# A nanobody on the helical face of YjcQ

The surface in question was a helical patch of YjcQ, a protein from Bacillales. Alanines, valines and leucines lay there among lysines and a few uncharged polar residues.

Target sequence: MMELDKKQQVLVAIYTEYQKDLPNMSSVNHESLEMDEEIFVVALEKLLNEGLIIDVDFYLGGDYSLQTTKMTSYGLNYVEEKLGIEPTLSGAEKVKEVAKQATQFGYNELKDFASKVVAELLKG

Starting nanobody (VHH): EVQLVESGGGLVQAGGSLRLSCVASGITVEDEALAWYRQPPGNERDWVATIYGTMTAVADSVKGRFTVSRDNAKNTLYLQMNSLEPEDTATYYCWDFFNDIWGQGTLVTVSS

A model of the two together, with the target as the first chain:
Amino acid sequence: MMELDKKQQVLVAIYTEYQKDLPNMSSVNHESLEMDEEIFVVALEKLLNEGLIIDVDFYLGGDYSLQTTKMTSYGLNYVEEKLGIEPTLSGAEKVKEVAKQATQFGYNELKDFASKVVAELLKG
Amino acid sequence: EVQLVESGGGLVQAGGSLRLSCVASGITVEDEALAWYRQPPGNERDWVATIYGTMTAVADSVKGRFTVSRDNAKNTLYLQMNSLEPEDTATYYCWDFFNDIWGQGTLVTVSS
Repeated sequence: MMELDKKQQVLVAIYTEYQKDLPNMSSVNHESLEMDEEIFVVALEKLLNEGLIIDVDFYLGGDYSLQTTKMTSYGLNYVEEKLGIEPTLSGAEKVKEVAKQATQFGYNELKDFASKVVAELLKG
Repeated sequence: EVQLVESGGGLVQAGGSLRLSCVASGITVEDEALAWYRQPPGNERDWVATIYGTMTAVADSVKGRFTVSRDNAKNTLYLQMNSLEPEDTATYYCWDFFNDIWGQGTLVTVSS
């Protein structure tokens, strides 16, 4: 059984949204991930410091915005290596692969996220 | 090799019930995103129901009448169809989203 820390969980969510042709990066937030806001903000700060993402806005009062947030090539590679995702897949295939790999490798921390991803992809 | 085999279709009177089965091989149904689709005669294939992990969803047209489930020990997906109407007449297919594999289909005919 593999485990992901909070920073890694946030990175996977950012990665997944980034794969869309028209990403809405602000849709990745502490409420959508059901994560404590302070923990989420600390995760963002760690991701920035490690060069895995860029362009996060932090405001006085503790608010943040991912509106302009982007994955770096290093961040993309990190997630793809961690989850065993082939880099040459299309964005849509990569999103599908996130849910598949989270389930098959037993990432319990991603179980609810993967279910939401599948529900989104299979909305009839 | 991934295979899905549907069964349980047949002729039933309006108001009746049927349970469709989809036996899987080459995958573990517990780990897959699986769905039921149906194709009414002369029409396109329509989504009916989805199951993945603890998530289930059904189309509005069958809500309250159809239930999707699985039996992990038998590696089988089910569609329980109650209060059947003539409009439910279709070939029903199971589909594995992750592998993009369809079963052969099973015909359900609902008569007045």

All structures and binding effects described here were computed, not measured. Numbering runs sequentially along each chain and follows no antibody scheme. Swaps were made only in the binder, each variant being built on the running best, which at first was the starting design.

## The CDR2 and CDR3 loops

The first variant combined p.Phe98Trp and p.Asn99Asp in CDR3. The starting design had no reliable placement on the target, so neither old residue had known contacts. Put simply, the pair was predicted to make the binder stick less tightly. The variant could not be placed either, leaving the result unexplained, and it was dropped.

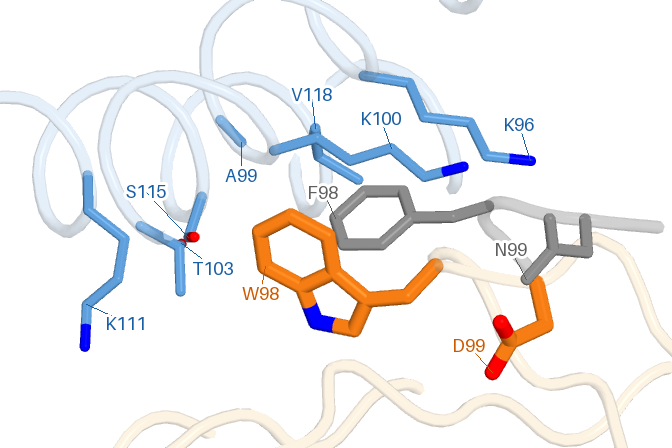
The p.Phe98Trp and p.Asn99Asp swaps, with old side chains gray, new ones orange, and target residues including Lys96, Ala99 and Lys100 blue. The close-ups each come from a single predicted structure, whose polar contacts are dashed; the text goes by what most predictions agree on, which may be fewer bonds.

Next came p.Thr50Val and p.Gly53Asn in CDR2, again with the old contacts unknown. Basically, they pushed predicted binding upward, and both were kept. Val50 rested against target Leu122, while Asn53 hydrogen-bonded to target Ser115 and the Lys111 backbone. The nonpolar contact, the hydrogen bonds or both may have helped.

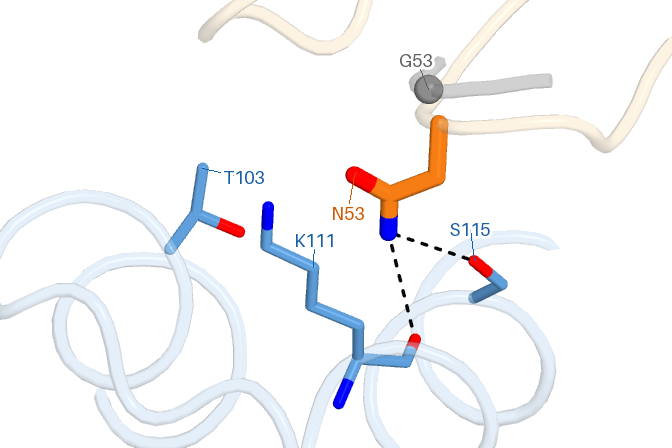
The p.Gly53Asn swap beside target Thr103, Lys111 and Ser115.

The swap p.Phe97Tyr added a hydroxyl in CDR3. Phe97 had lain against target Lys96, Val118, Leu121 and Leu122, its backbone hydrogen-bonding to Lys96. This variant was a stronger predicted hit than the running best and replaced it. Tyr97 kept only the Lys96 interactions, and binder framework Trp47 gained contact with target Leu122 and Lys123. Binder Asn53 lost its bond to the target's Lys111 backbone, and binder Phe98 left target Val118. The more polar ring may have favored a different seating, though these mixed changes did not clearly explain the gain.

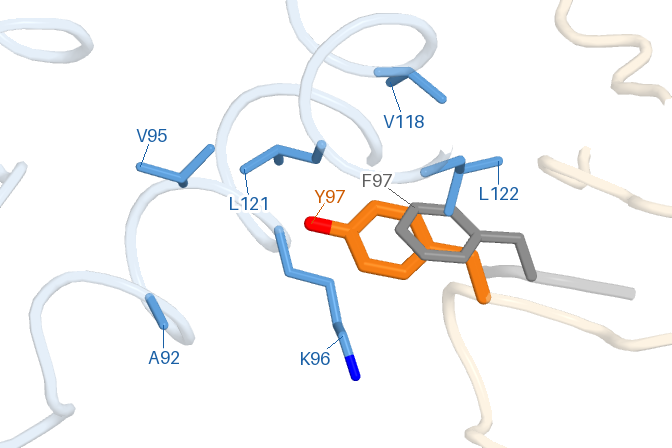
The p.Phe97Tyr swap with target Lys96, Val118, Leu121 and Leu122.

Next door, p.Phe98Tyr added a hydroxyl to a ring that had touched target Ala99 and Lys100. For this swap, computed binding was much lower. No dependable pose remained, perhaps because the hydroxyl lacked room or a bonding partner. Phe98 stayed.

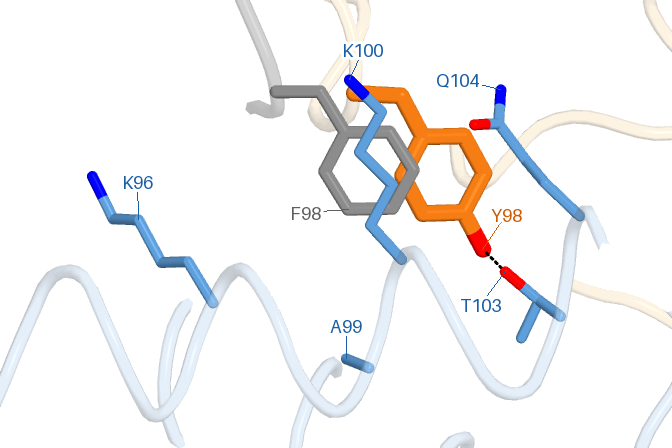
The p.Phe98Tyr swap near target Ala99, Lys100 and Thr103.

## Around target Ala99 and Val118

The swaps p.Tyr52Leu and p.Tyr97Asp came together. In CDR2, Tyr52 had hydrogen-bonded to the target's Ala99 backbone and contacted its Ala99, Thr103, Ala114, Ser115 and Val118; Tyr97 had held target Lys96. Modelled with the target, the variant was a far weaker binder and was discarded. It could not be placed reliably, and this variant alone could not apportion blame between the swaps.

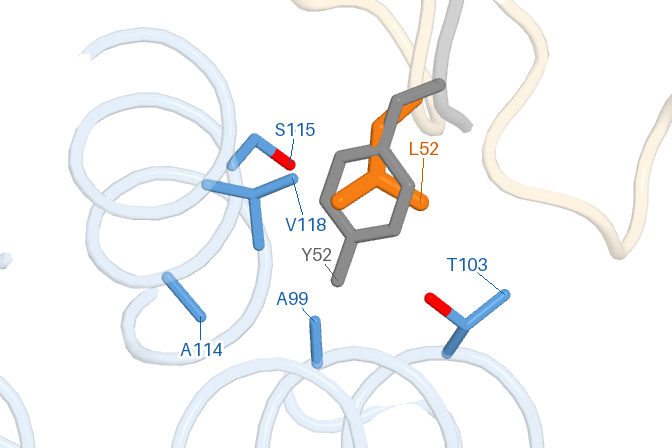
The p.Tyr52Leu swap among target Ala99, Thr103, Ser115 and Val118.

With p.Tyr52Arg, a long, positive side chain replaced that same ring between target Ala99 and Val118. Against the running best, it was predicted to leave a much poorer binder. No clear pose emerged, plausibly because burying a charge on this partly nonpolar patch was costly. The swap was rejected.

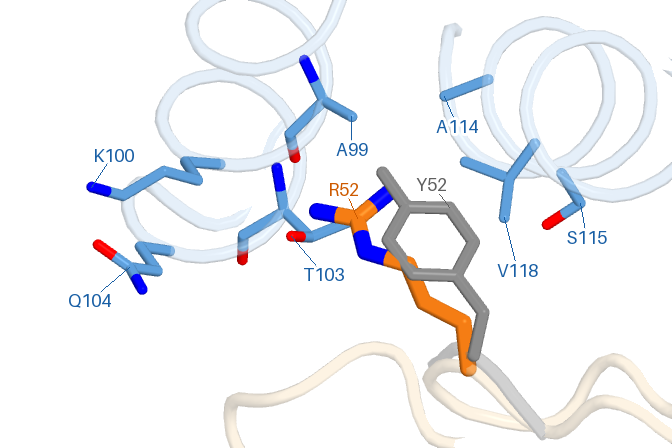
The p.Tyr52Arg variant laid onto the earlier pose, with target Ala99, Thr103 and Val118.

Another variant joined p.Met55Phe to the reversion p.Tyr97Phe. Met55, in CDR2, had touched target Ser115 and Ala119, and Tyr97 target Lys96. Put simply, the binder was expected to stick far less tightly, and neither swap was kept. Phe55 retained only Ala119. Phe97 recovered its nonpolar partners and binder Ala33 and Phe98 reached target Val118, but binder Trp47 lost target Leu122. Undoing the earlier gain probably contributed, while the effect of Phe55 was not isolated.

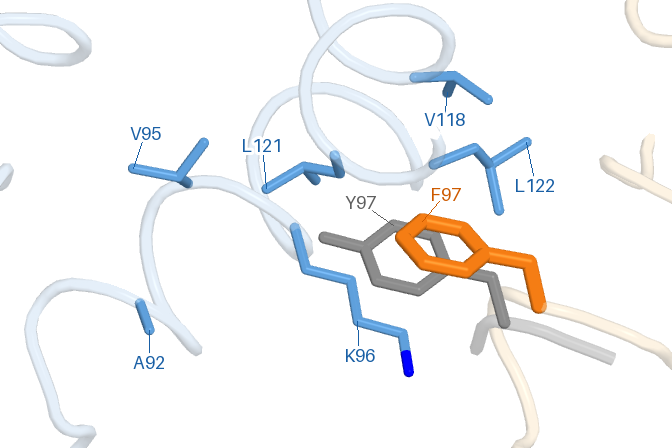
The p.Tyr97Phe swap with target Lys96, Val118 and Leu122.

The pair p.Asp31Glu and p.Tyr97Arg lengthened a CDR1 residue that had grazed target Gln104 and replaced the ring against target Lys96. Basically, it pushed predicted binding sharply downward and was dropped. The binder's placement became uncertain. Repulsion between the arginine and target Lys96 was one possible cause, although Glu31 could also have mattered.

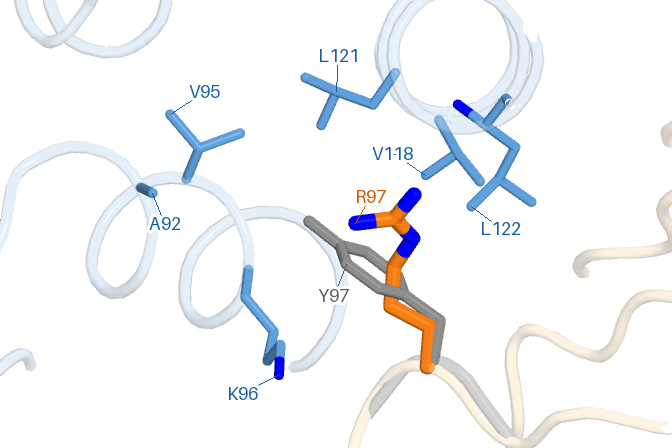
The p.Tyr97Arg swap laid onto the earlier pose, near target Val95, Lys96 and Leu121.

With p.Phe98Ser, a small polar group replaced the ring on target Ala99 and Lys100. Modelled binding was far lower, so Phe98 again stayed. There was no trustworthy pose. Serine probably could not cover the alanine and the hydrocarbon stem of the lysine as a ring could.

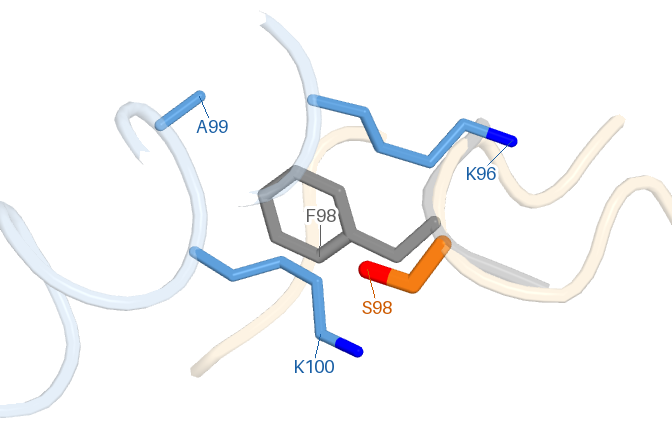
The p.Phe98Ser variant laid onto the earlier pose, with target Lys96, Ala99 and Lys100.

## CDR2 near target Lys111 and Ser115

The swap p.Asn53Trp enlarged a residue that had leaned on target Lys111. The resulting binder was a weaker predicted hit than the running best and was set aside. Trp53 still touched Lys111 but found no new partner, suggesting that bulk offered little at this polar spot.

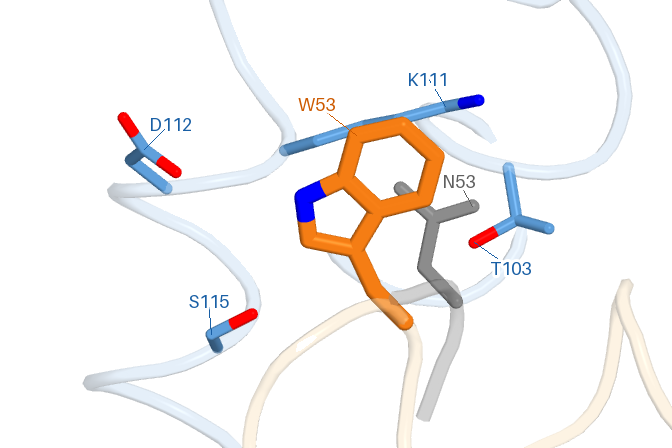
The p.Asn53Trp swap beside target Lys111, Asp112 and Ser115.

Then p.Tyr52Asp and p.Trp95Pro replaced two rings: Tyr52, spanning target Ala99 to Val118, and CDR3 Trp95, against target Leu122. Modelled in complex, this variant appeared a much weaker binder and was not kept. It lacked a convincing pose. A buried charge, lost cover over Leu122 or a backbone distorted by proline could each have been responsible.

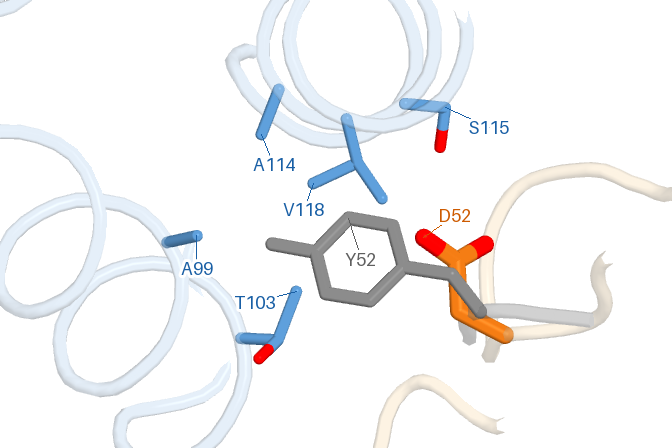
The p.Tyr52Asp swap laid onto the earlier pose, with target Ala99, Ala114 and Val118.

Next, p.Tyr52Leu was made alone, removing the ring that had contacted target Ala99, Thr103, Ala114, Ser115 and Val118, along with its hydrogen bond. Against the running best, it was predicted to give a far better binder, and it was carried forward. Leu52 touched target Thr103, Ser115 and Val118. Elsewhere, the binder's Asp31 backbone bonded to target Gln104, its Asn53 regained the bond to the target's Lys111 backbone, and its Tyr97 reached target Val118. A smaller nonpolar residue may have let the surrounding loops settle closer. In hindsight, p.Tyr97Asp had probably sunk the earlier pairing.

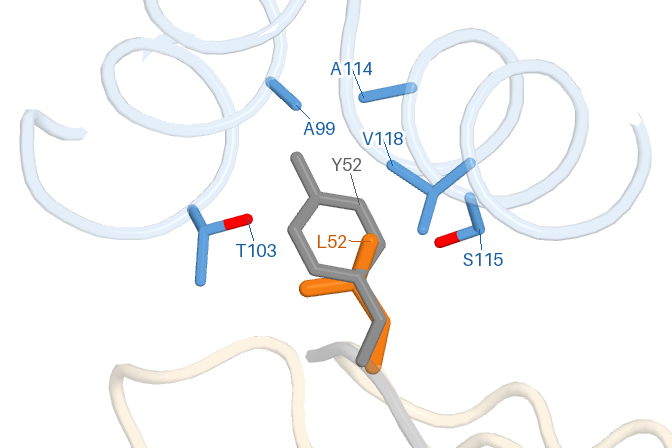
The lone p.Tyr52Leu swap with target Thr103, Ser115 and Val118.

The swap p.Asn53Ser shortened a residue that now touched target Lys111 and hydrogen-bonded to its backbone and to target Ser115. Put simply, it made the modelled binder stick less tightly, and Asn53 stayed. Ser53 only brushed those partners, although the binder's Leu52 backbone gained a bond to Ser115. Serine was probably too short to bridge them as the amide had.

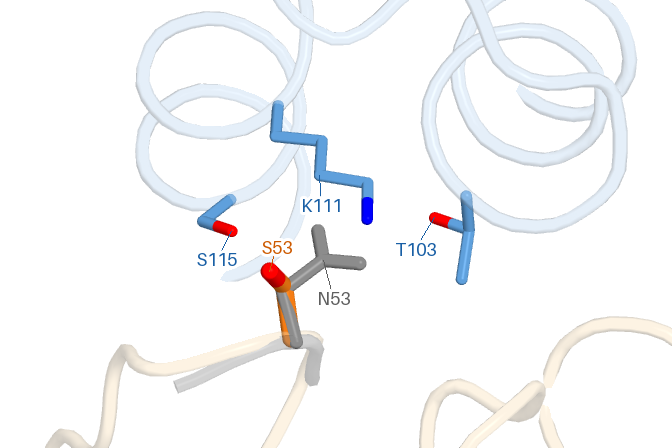
The p.Asn53Ser swap near target Thr103, Lys111 and Ser115.

## Across the site, from target Lys96 to Lys123

Made singly, p.Tyr97Arg replaced a residue that had lain against target Lys96 and Val118, with a backbone hydrogen bond to the former. For this swap, predicted binding was far lower, and it was rejected. No reliable pose was found. Arginine was thus unfavorable even without p.Asp31Glu, possibly through repulsion from the lysine or loss of the ring's flat surface.

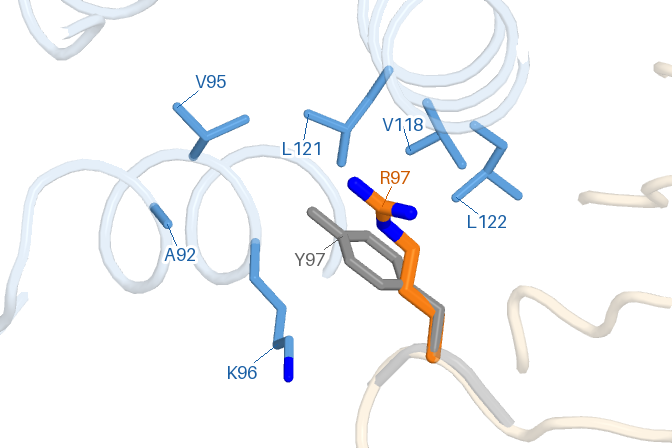
The p.Tyr97Arg variant laid onto the earlier pose, with target Lys96 and Val118.

The swaps p.Ala57Leu and p.Phe98Trp both added bulk. Ala57, in CDR2, had skimmed target Ala119, while Phe98 had covered target Ala99, Lys100 and Thr103. Modelled with the target, the variant looked a far weaker binder and was discarded. Leu57 reached target Lys123, and Trp98 spread over target Lys96, Ala99, Lys100, Gln104 and Val118. However, binder Asp31 lost its bond to target Gln104, and binder Trp47 left target Leu122. Either larger residue may have disturbed the fit, despite the wider contact.

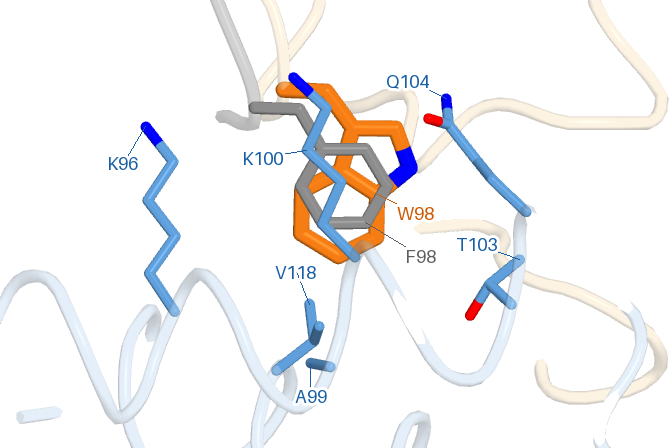
The p.Phe98Trp swap among target Lys96, Ala99, Lys100 and Gln104.

With p.Asn53Pro, a rigid ring replaced the amide bonded to target Ser115 and the Lys111 backbone. Basically, this pushed computed binding steeply downward, and it was dropped. Pro53 touched target Thr103 instead, binder Leu52 lost that contact, and binder Thr54 met target Lys111. Proline cannot donate hydrogen bonds, and it may also have bent the loop.

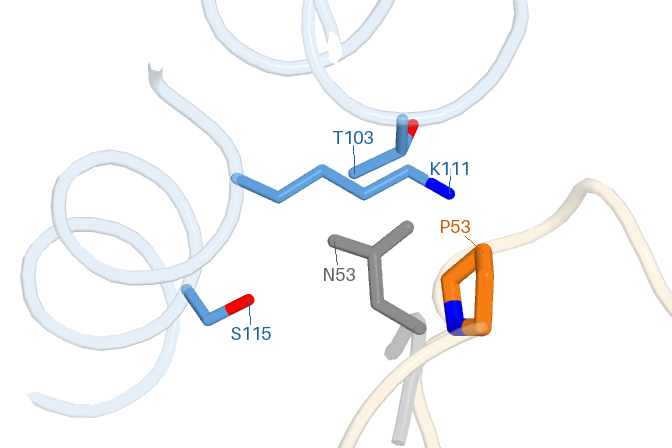
The p.Asn53Pro swap with target Thr103, Lys111 and Ser115.

The swap p.Leu52Lys put a charge where leucine had contacted target Thr103, Ser115 and Val118. This binder was a much weaker predicted hit than the running best, so Leu52 stayed. Its placement was unresolved, as with arginine here, again suggesting that the patch tolerated charge poorly.

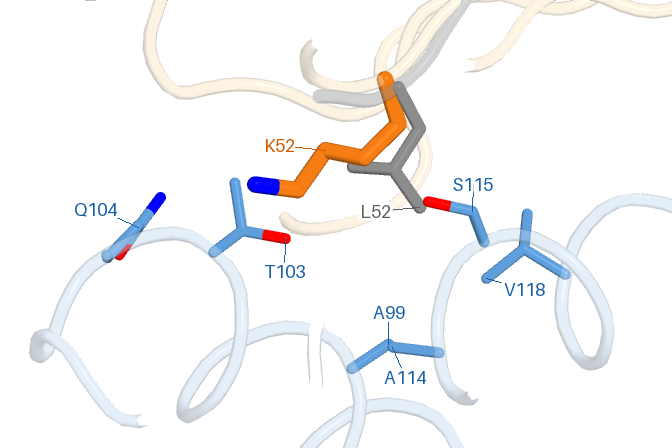
The p.Leu52Lys variant laid onto the earlier pose, with target Thr103, Ser115 and Val118.

## The whole interface

The best design carried p.Thr50Val, p.Tyr52Leu, p.Gly53Asn and p.Phe97Tyr. It was predicted to bind far better than the start, with a confidently modelled interface.

Final sequence: EVQLVESGGGLVQAGGSLRLSCVASGITVEDEALAWYRQPPGNERDWVAVILNTMTAVADSVKGRFTVSRDNAKNTLYLQMNSLEPEDTATYYCWDYFNDIWGQGTLVTVSS

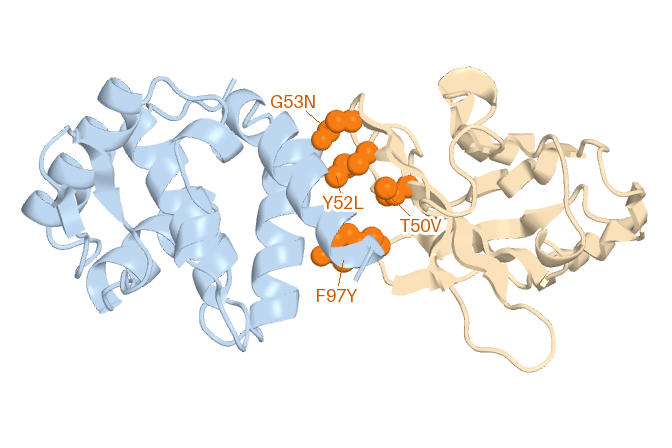
The final complex, with the target pale blue, the binder pale orange and side chains that differ from the start as orange spheres.

The predictions favored a medium-sized nonpolar residue at binder position 52, against target Val118, and asparagine at 53, bridging target Lys111 and Ser115. In CDR3 they favored particular rings: tyrosine at 97 beside target Lys96, and phenylalanine at 98 over target Ala99 and Lys100.

Binder Trp47, Val50 and Trp95 gathered around target Leu122, binder Met55 covered target Ser115 and Ala119, and binder Asp31 and Glu32 hydrogen-bonded to target Gln104. None of these was varied alone, so their side-chain preferences remained less certain.

The predictions disfavored charge at binder positions 52 and 97, serine or tyrosine at 98, and tryptophan, serine or proline at 53, as well as enlarging 57 and 98 together. Overall, they favored a close nonpolar fit bordered by hydrogen bonds over extra bulk.